Q: The target is the head-tail joining protein from Phyllobacteriaceae.

Target sequence: MAKSPLDAMKAQIAKGFKGKLRKGMIRRMVPGTGVDDFGDPVGMVPADFSFEGIRESFDASWAASAGIPSTDVGILVLLGSTAVEPKQGDTVQIEGMWHQVRRVLDIDPAGASMRLQAYEVSAP

Starting nanobody, numbered sequentially along the chain: EVQLQASGGGFVQPGGSLRLSCAASGAIFRLSIMGWFRQAPGKEREFVSAIVRGFDDSHYYADSVKGRFTISRDNSKNTVYLQMNSLRAEDTATYYCAWEDFGSSSSEFKYWGQGTQVTVSS

Here is the predicted structure of the unmutated complex.
Amino acid sequence: MAKSPLDAMKAQIAKGFKGKLRKGMIRRMVPGTGVDDFGDPVGMVPADFSFEGIRESFDASWAASAGIPSTDVGILVLLGSTAVEPKQGDTVQIEGMWHQVRRVLDIDPAGASMRLQAYEVSAP
Amino acid sequence: EVQLQASGGGFVQPGGSLRLSCAASGAIFRLSIMGWFRQAPGKEREFVSAIVRGFDDSHYYADSVKGRFTISRDNSKNTVYLQMNSLRAEDTATYYCAWEDFGSSSSEFKYWGQGTQVTVSS
Repeated sequence: MAKSPLDAMKAQIAKGFKGKLRKGMIRRMVPGTGVDDFGDPVGMVPADFSFEGIRESFDASWAASAGIPSTDVGILVLLGSTAVEPKQGDTVQIEGMWHQVRRVLDIDPAGASMRLQAYEVSAP
Repeated sequence: EVQLQASGGGFVQPGGSLRLSCAASGAIFRLSIMGWFRQAPGKEREFVSAIVRGFDDSHYYADSVKGRFTISRDNSKNTVYLQMNSLRAEDTATYYCAWEDFGSSSSEFKYWGQGTQVTVSS
């Protein structure tokens, strides 16, 4: 059976999208195993989770109207590529740069992806 | 939510030209796909052309329009254009602009504009 023209277009677009994905790292600070004299946890340690995604620019008109800082970028995260959902407070490395997550902007209703607003920081 | 405004349709004789425009508003991210589809009465909607926004000029054409249609974008206006040359009667259809943001494994287009009618007749 012949594929529809729409199916052919979807295949072409999916191929182009795969070529733009980058590997990255989500870092979350979690309690370590050390304890104080009362048995309470001390110290925070990084927990790292790989992901695939894209570092992307915001639309200039939207960013200006919404008051988005010019230093902020979007980070698309494919949720099927990682063990955790990123959140405010995490840092995210992609394209060799670390970013502080400022907030979650969008979560795909089907659960395939999410988009973060973040800004570049030194490695944590 | 992305809103799409398509324009530029009309009546034209065979061999003539038209330029369709699609303006997008409400998009948060530059990275997206904008596309053109068409549907003639009694036929299924078919893909015409698409362009990736926010990267290099990656663009796609249905075989039936290659060499006659050209898709382009104006980065300053969130607008894509479809230049249609050497129009034929078989190009008669309602043309729809569509928008897809990357974010799912699907290439399905998430937002659709109202159609603009293109009629090619003697």

A: Every structure described here, and every gain, loss or lack of change in binding, is a computational estimate rather than a measurement.

Q: Does Arg53His + Ser104Leu in the nanobody leave binding intact?

A: Predicted binding is essentially untouched, so the starting design remains the baseline. That design has no reliable docking position, which leaves no earlier contacts to compare. In the variant, Leu104 in CDR3 rests against target Ala14 and Phe17, while His53 in CDR2 finds no consistent partner.

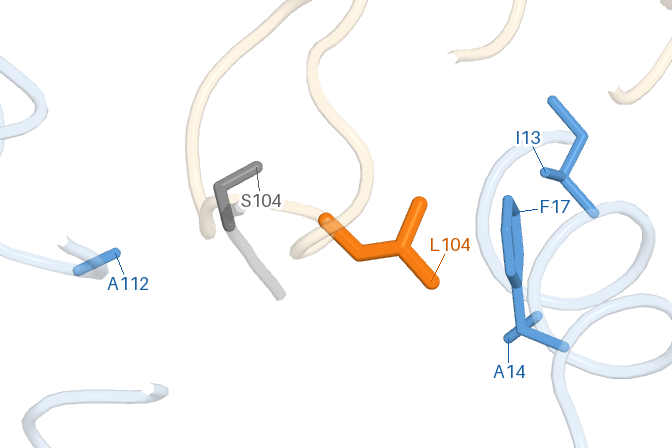
Ser104Leu is shown with the old side chain in gray, the new one in orange, and target Ile13, Ala14, Phe17 and Ala112 in blue. Throughout, dashed lines are the polar contacts of just the one model drawn; the text counts only contacts that most of the models share.

Q: Is binding lost with Phe102Leu + Lys110Arg?

A: No, predicted binding improves, and this variant becomes the baseline. The nanobody now has a defined placement, with Leu102 grazing target Ile13, Phe17 and Arg115, and Arg110 just reaching target Asp108 and Pro109. These light CDR3 contacts explain little, and neither mutation can be credited alone.

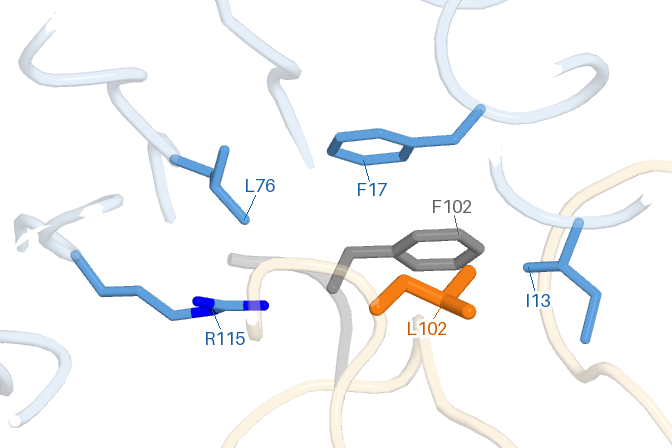
Phe102Leu is shown with target Ile13, Phe17, Leu76 and Arg115.

Q: For binding to the target, is Gly26Val + Val52Ile + Arg53Phe an upgrade or a downgrade?

A: A predicted downgrade, so the baseline stays. In the baseline, Gly26 in CDR1 brushes target Trp62, Val52 in CDR2 lies against target Ile13, and Arg53 forms a salt bridge with target Asp59. The variant cannot be placed reliably. Phenylalanine cannot keep that salt bridge, which may matter, though the other mutations could contribute.

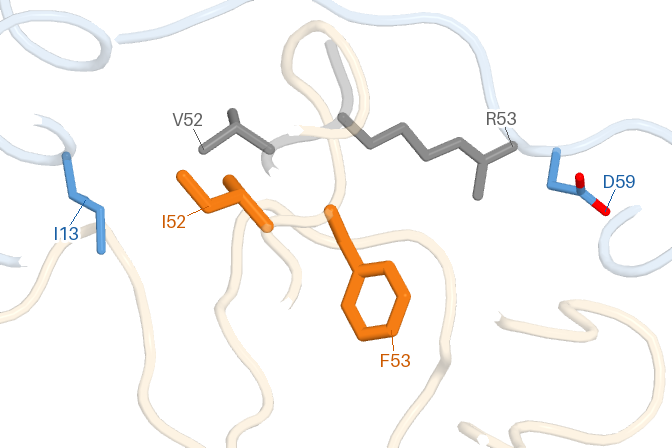
Val52Ile and Arg53Phe are shown with target Ile13 and Asp59.

Q: Does Phe55His + Ser106Lys weaken binding?

A: Yes, predicted binding falls sharply, and no dependable arrangement emerges. In the baseline, Phe55 in CDR2 covers target Gly16, Phe17 and Lys20, and Ser106 in CDR3 makes a backbone hydrogen bond to target Lys10. Histidine may be too polar for the first patch, and the new lysine may repel target Lys10. Neither is kept.

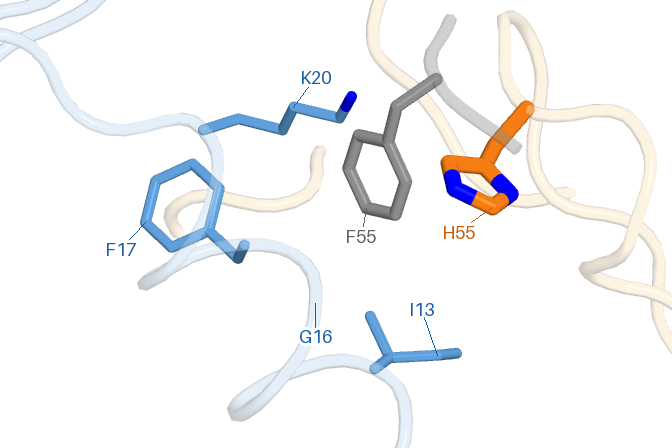
Phe55His is shown near target Gly16, Phe17 and Lys20, with the variant overlaid on the earlier design's pose.

Q: Does Ser106Asp + Arg110Thr strengthen or weaken the complex?

A: It is predicted to weaken it, and the pair is dropped. The placement becomes uncertain, so neither the backbone bond from Ser106 to target Lys10 nor the light touch of Arg110 on target Asp108 and Pro109 can be followed. Removing a positive charge beside an acidic target residue is one possible cost.

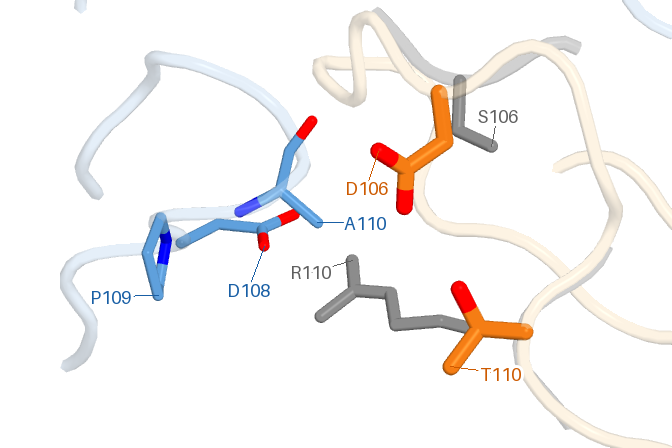
Ser106Asp and Arg110Thr are shown with target Asp108, Pro109 and Ala110.

Q: Does Gly103Leu leave binding intact?

A: No, it impairs predicted binding, so glycine stays. Gly103 in CDR3 hydrogen-bonds through its backbone to target Ser113, whereas the leucine variant has no well-defined binding mode. The loop may need glycine's small size or flexibility to approach this target strand.

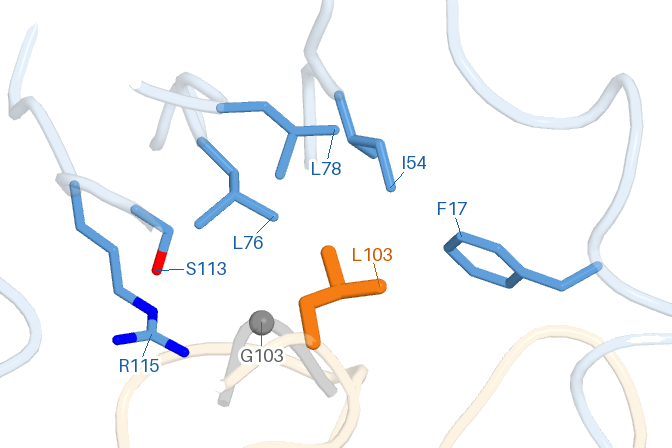
Gly103Leu is shown with target Phe17, Leu76, Ser113 and Arg115.

Q: Is binding lost with Asp101Leu?

A: No, there is a large predicted gain, making this the baseline. Asp101 in CDR3 forms a salt bridge with target Arg115 but also sits close to the negative target Asp106. Leucine packs against both, suggesting that relief from repulsion and added packing outweigh the lost bridge. Elsewhere, binder Ser25 meets target Trp62, and binder Phe29 trades target Glu56 and Gly74 for Leu105 and Asp106.

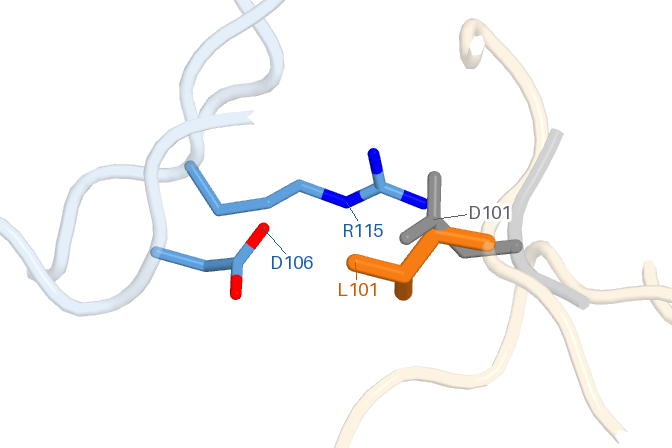
Asp101Leu is shown with target Asp106 and Arg115.

Q: Is Phe29Ser + Ser107Tyr an upgrade or a downgrade?

A: A computed downgrade, and it is set aside. Phe29 in CDR1 spans target Phe58, Leu105, Asp106 and Arg115; serine keeps only the last and adds a hydrogen bond to target Glu56. Nearby binder Ser25, Ile28 and Leu31 also lose contacts. In CDR3, Ser107 skims target Leu6 and Lys10, while tyrosine leans on target Lys10 and Ile13. That extra packing apparently fails to offset a loosened CDR1.

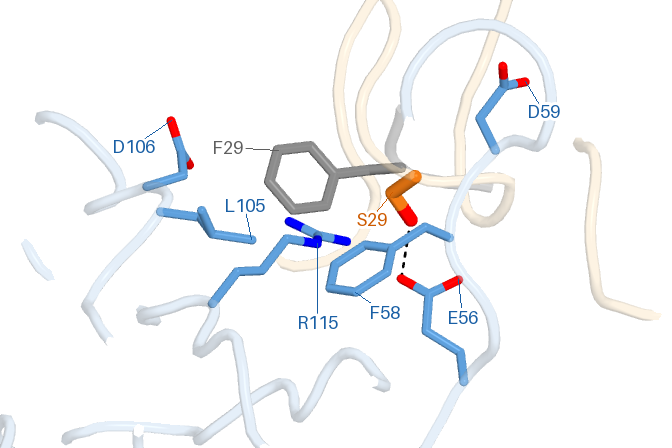
Phe29Ser is shown with target Glu56, Phe58, Leu105, Asp106 and Arg115.

Q: Does Arg30Tyr weaken binding?

A: Yes, greatly in the prediction, so arginine stays. Arg30 in CDR1 lies along target Ser57, Phe58 and Asp59, with a hydrogen bond to that serine and a backbone bond to target Glu56. Tyrosine instead bonds to target Gly74, Ile75 and Arg115. Binder Ser25 and Ile28 lose contacts, including a backbone pairing with target Asp59, which suggests that the loop is pulled out of position.

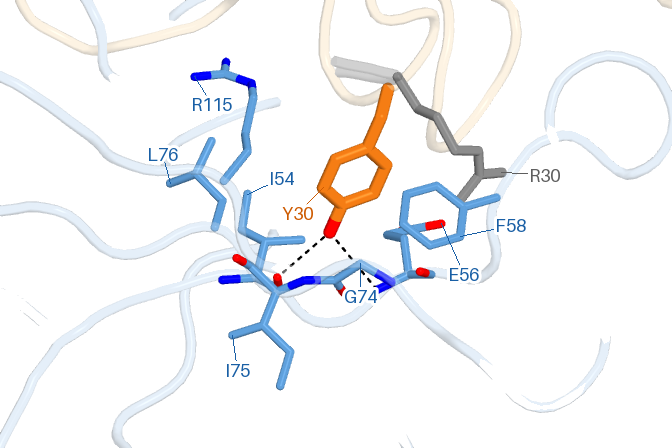
Arg30Tyr is shown near target Glu56, Phe58, Gly74 and Arg115, with the old binder overlaid on the new pose.

Q: Does Phe55Leu + Ser105Gly strengthen or weaken the complex?

A: It strengthens the modelled complex, and both mutations join the baseline. Leu55 keeps phenylalanine's contacts with target Phe17 and Lys20 and adds target Gly16. Ser105 only grazes the target loop around Asp108, whereas Gly105 makes a backbone hydrogen bond to that aspartate. Either change could improve the fit, even though some contacts go, including a salt bridge from binder Arg110 to target Asp108.

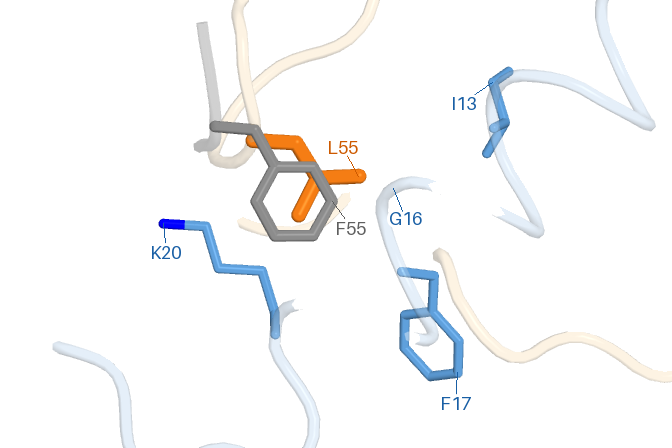
Phe55Leu is shown with target Ile13, Gly16, Phe17 and Lys20.

Q: Does Leu101Thr + Leu102Phe leave binding intact?

A: No, predicted binding is badly impaired, and both leucines stay. Thr101 hydrogen-bonds to target Arg115 but gives up leucine's packing against target Asp106. Phe102 retains the contacts with target Phe17 and Arg115 and adds target Ile13, while binder Leu55 leaves target Gly16. Lost packing at 101 or crowding at 102 could be responsible.

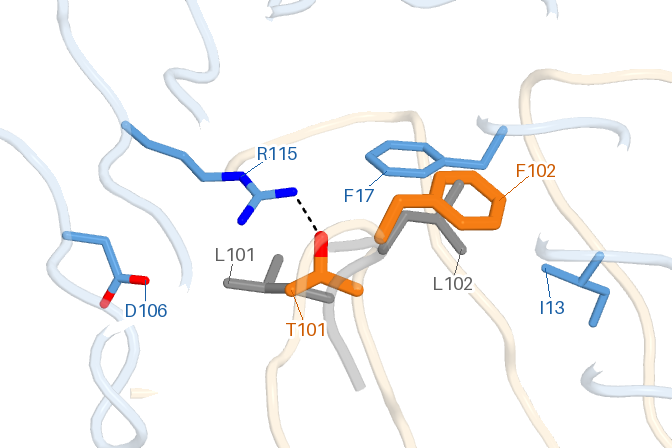
Leu101Thr and Leu102Phe are shown with target Ile13, Phe17, Asp106 and Arg115.

Q: Is binding lost with Gly26Thr + Ile33Trp?

A: Yes, computed binding declines steeply, so the baseline holds. Thr26, like glycine, hardly reaches target Trp62. Ile33, also in CDR1, sits on target Ile13, and tryptophan extends to Leu6 and Met9 on the same helix. The contacts do not explain the decline, though the large ring may fit poorly.

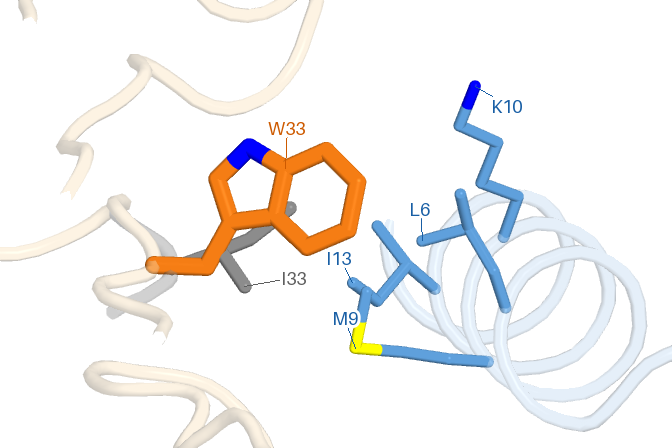
Ile33Trp is shown with target Leu6, Met9, Lys10 and Ile13.

Q: Is Ser104Arg an upgrade or a downgrade?

A: Neither; it is a predicted sideways move, and serine stays. Its hydrogen bond to target Asp108 becomes a salt bridge with arginine. Meanwhile, binder Ile33 shifts from target Ile13 to Met9, and binder Phe29 and Phe47 lose packing, perhaps cancelling any benefit.

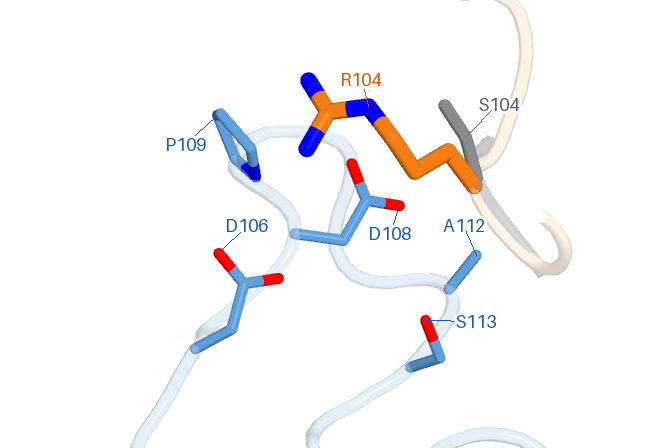
Ser104Arg is shown with target Asp106, Asp108 and Pro109.

Q: Does Leu55Tyr weaken binding?

A: No, predicted binding looks unaffected, and leucine is retained. Leucine touches target Gly16, Phe17 and Lys20, while tyrosine keeps only the lysine. Binder Ser106 regains its backbone bond to target Lys10, which may compensate.

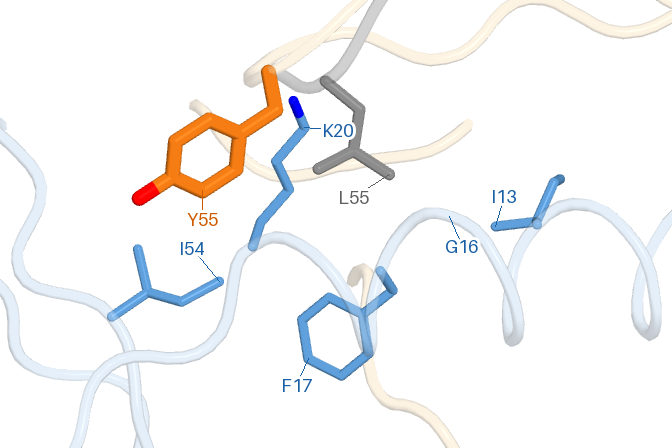
Leu55Tyr is shown with target Gly16, Phe17 and Lys20.

Q: Does Leu101Glu + Gly105Ser + Arg110Lys strengthen or weaken the complex?

A: It weakens the modelled complex severely and is not kept. Glu101 forms a salt bridge with target Arg115 but puts a negative charge back beside target Asp106. Ser105 lacks glycine's backbone bond to target Asp108, and Lys110 loses arginine's salt bridge to target Asp106 and its packing against target Pro109. Repulsion at 101 would agree with the Asp101Leu result, but all three mutations may contribute.

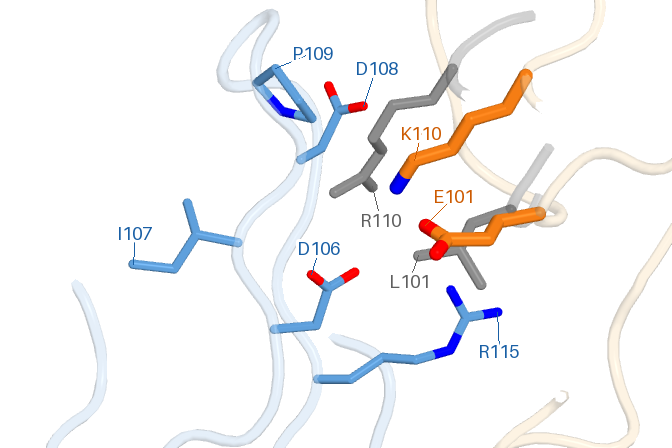
Leu101Glu and Arg110Lys are shown with target Asp106, Asp108, Pro109 and Arg115.

Q: Does Gly105Gln leave binding intact?

A: Yes, computed binding is about the same, and the baseline keeps glycine. Glutamine exchanges the backbone bond to target Asp108 for packing against target Ala112, so that bond appears replaceable.

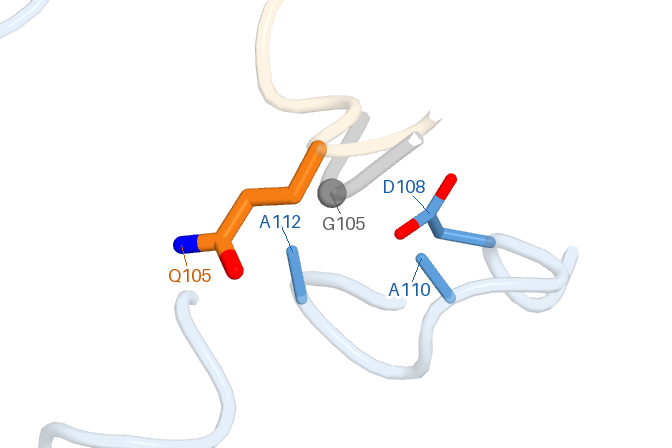
Gly105Gln is shown with target Asp108, Ala110 and Ala112.

Q: Is binding lost with Val52Phe + Ser58Asp + Glu100Asp?

A: No, binding is predicted to rise, and this becomes the baseline. Valine touches only target Ile13, while Phe52 also reaches target Met9. Binder positions 58 and 100 make no lasting target contact before or after. Binder Gly54 and Asp57 gain hydrogen bonds to target Lys20 and Gln12 respectively, and binder Leu55 meets target Ile13, as binder Tyr60 leaves target Gln12 and Ile13. A better fit of CDR2 on the helix is plausible, but the new aspartates could act indirectly.

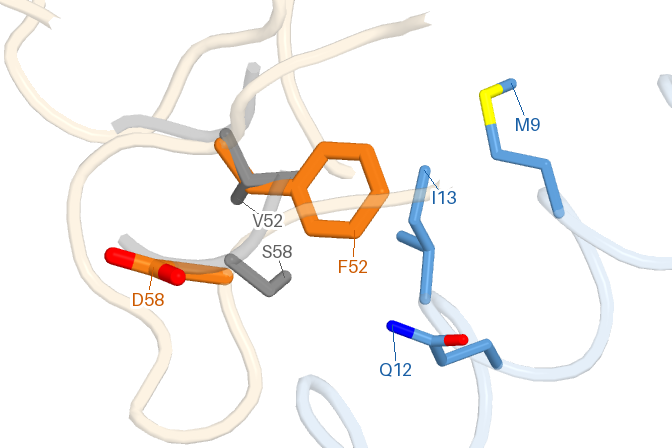
Val52Phe and Ser58Asp are shown with target Met9, Gln12 and Ile13.

Q: Is Ala27Lys + Ile28Tyr an upgrade or a downgrade?

A: A large predicted downgrade, so neither is adopted. Ala27 in CDR1 skims target Asp59 and Trp62, whereas lysine bonds to the backbone of target Leu105. Tyr28 touches target Asp59 and Trp62 but loses isoleucine's packing against target Phe58 and its backbone pairing with target Asp59. Binder Ser25, Asp57 and Ser107 lose contacts too, suggesting a disturbance that spreads beyond CDR1.

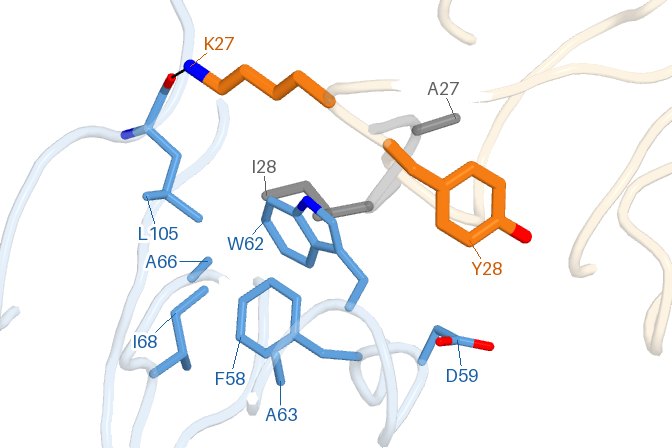
Ala27Lys and Ile28Tyr are shown with target Phe58, Asp59, Trp62 and Leu105.

Q: Which design comes out best overall?

A: The one carrying Val52Phe + Phe55Leu + Ser58Asp + Glu100Asp + Asp101Leu + Phe102Leu + Ser105Gly + Lys110Arg. It is predicted to bind far better than the start, with a confidently modelled interface.

Its sequence is: EVQLQASGGGFVQPGGSLRLSCAASGAIFRLSIMGWFRQAPGKEREFVSAIFRGLDDDHYYADSVKGRFTISRDNSKNTVYLQMNSLRAEDTATYYCAWDLLGSGSSEFRYWGQGTQVTVSS

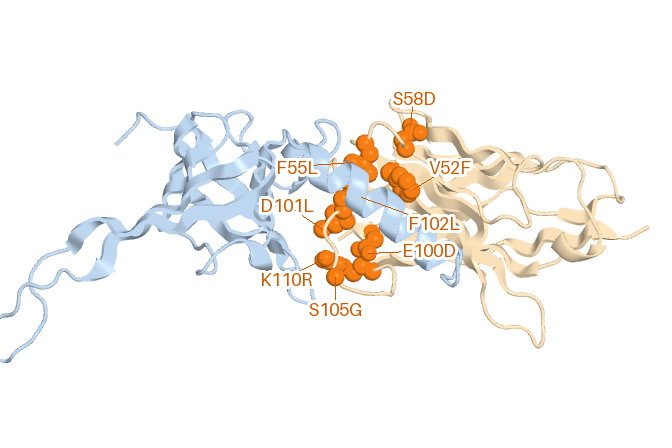
The final complex is shown with the target in pale blue, the binder in pale orange, and side chains that differ from the start as orange spheres.

Q: What does this target want from a binder?

A: In CDR3, the predictions most clearly favor an uncharged, hydrophobic residue at 101, with leucine lying against target Arg115. Binder Leu102 and Gly103 supply backbone bonds to target Arg115 and Ser113, and binder Arg110 pairs with target Asp106 and Asp108. Binder positions 104 and 105 are more tolerant.

In CDR1, they favor keeping aliphatic Ile28, aromatic Phe29 and long, polar Arg30 around target Phe58, with binder Leu31 bonding through its backbone to target Glu56. The target's helical face around Met9 and Ile13 suits hydrophobic partners: binder Ile33, Phe52 and Leu55, supported by framework Phe47 and Tyr60. Tyrosine is also tolerated at 55, and binder Arg53 adds a salt bridge to target Asp59.

The predictions argue against an acidic residue at binder position 101, leucine at 103 and tyrosine at 30. Less certainly, because these come in combinations, they disfavor large rings at 28 and 33, serine at 29, histidine at 55, a charge at 106 and replacing Arg110.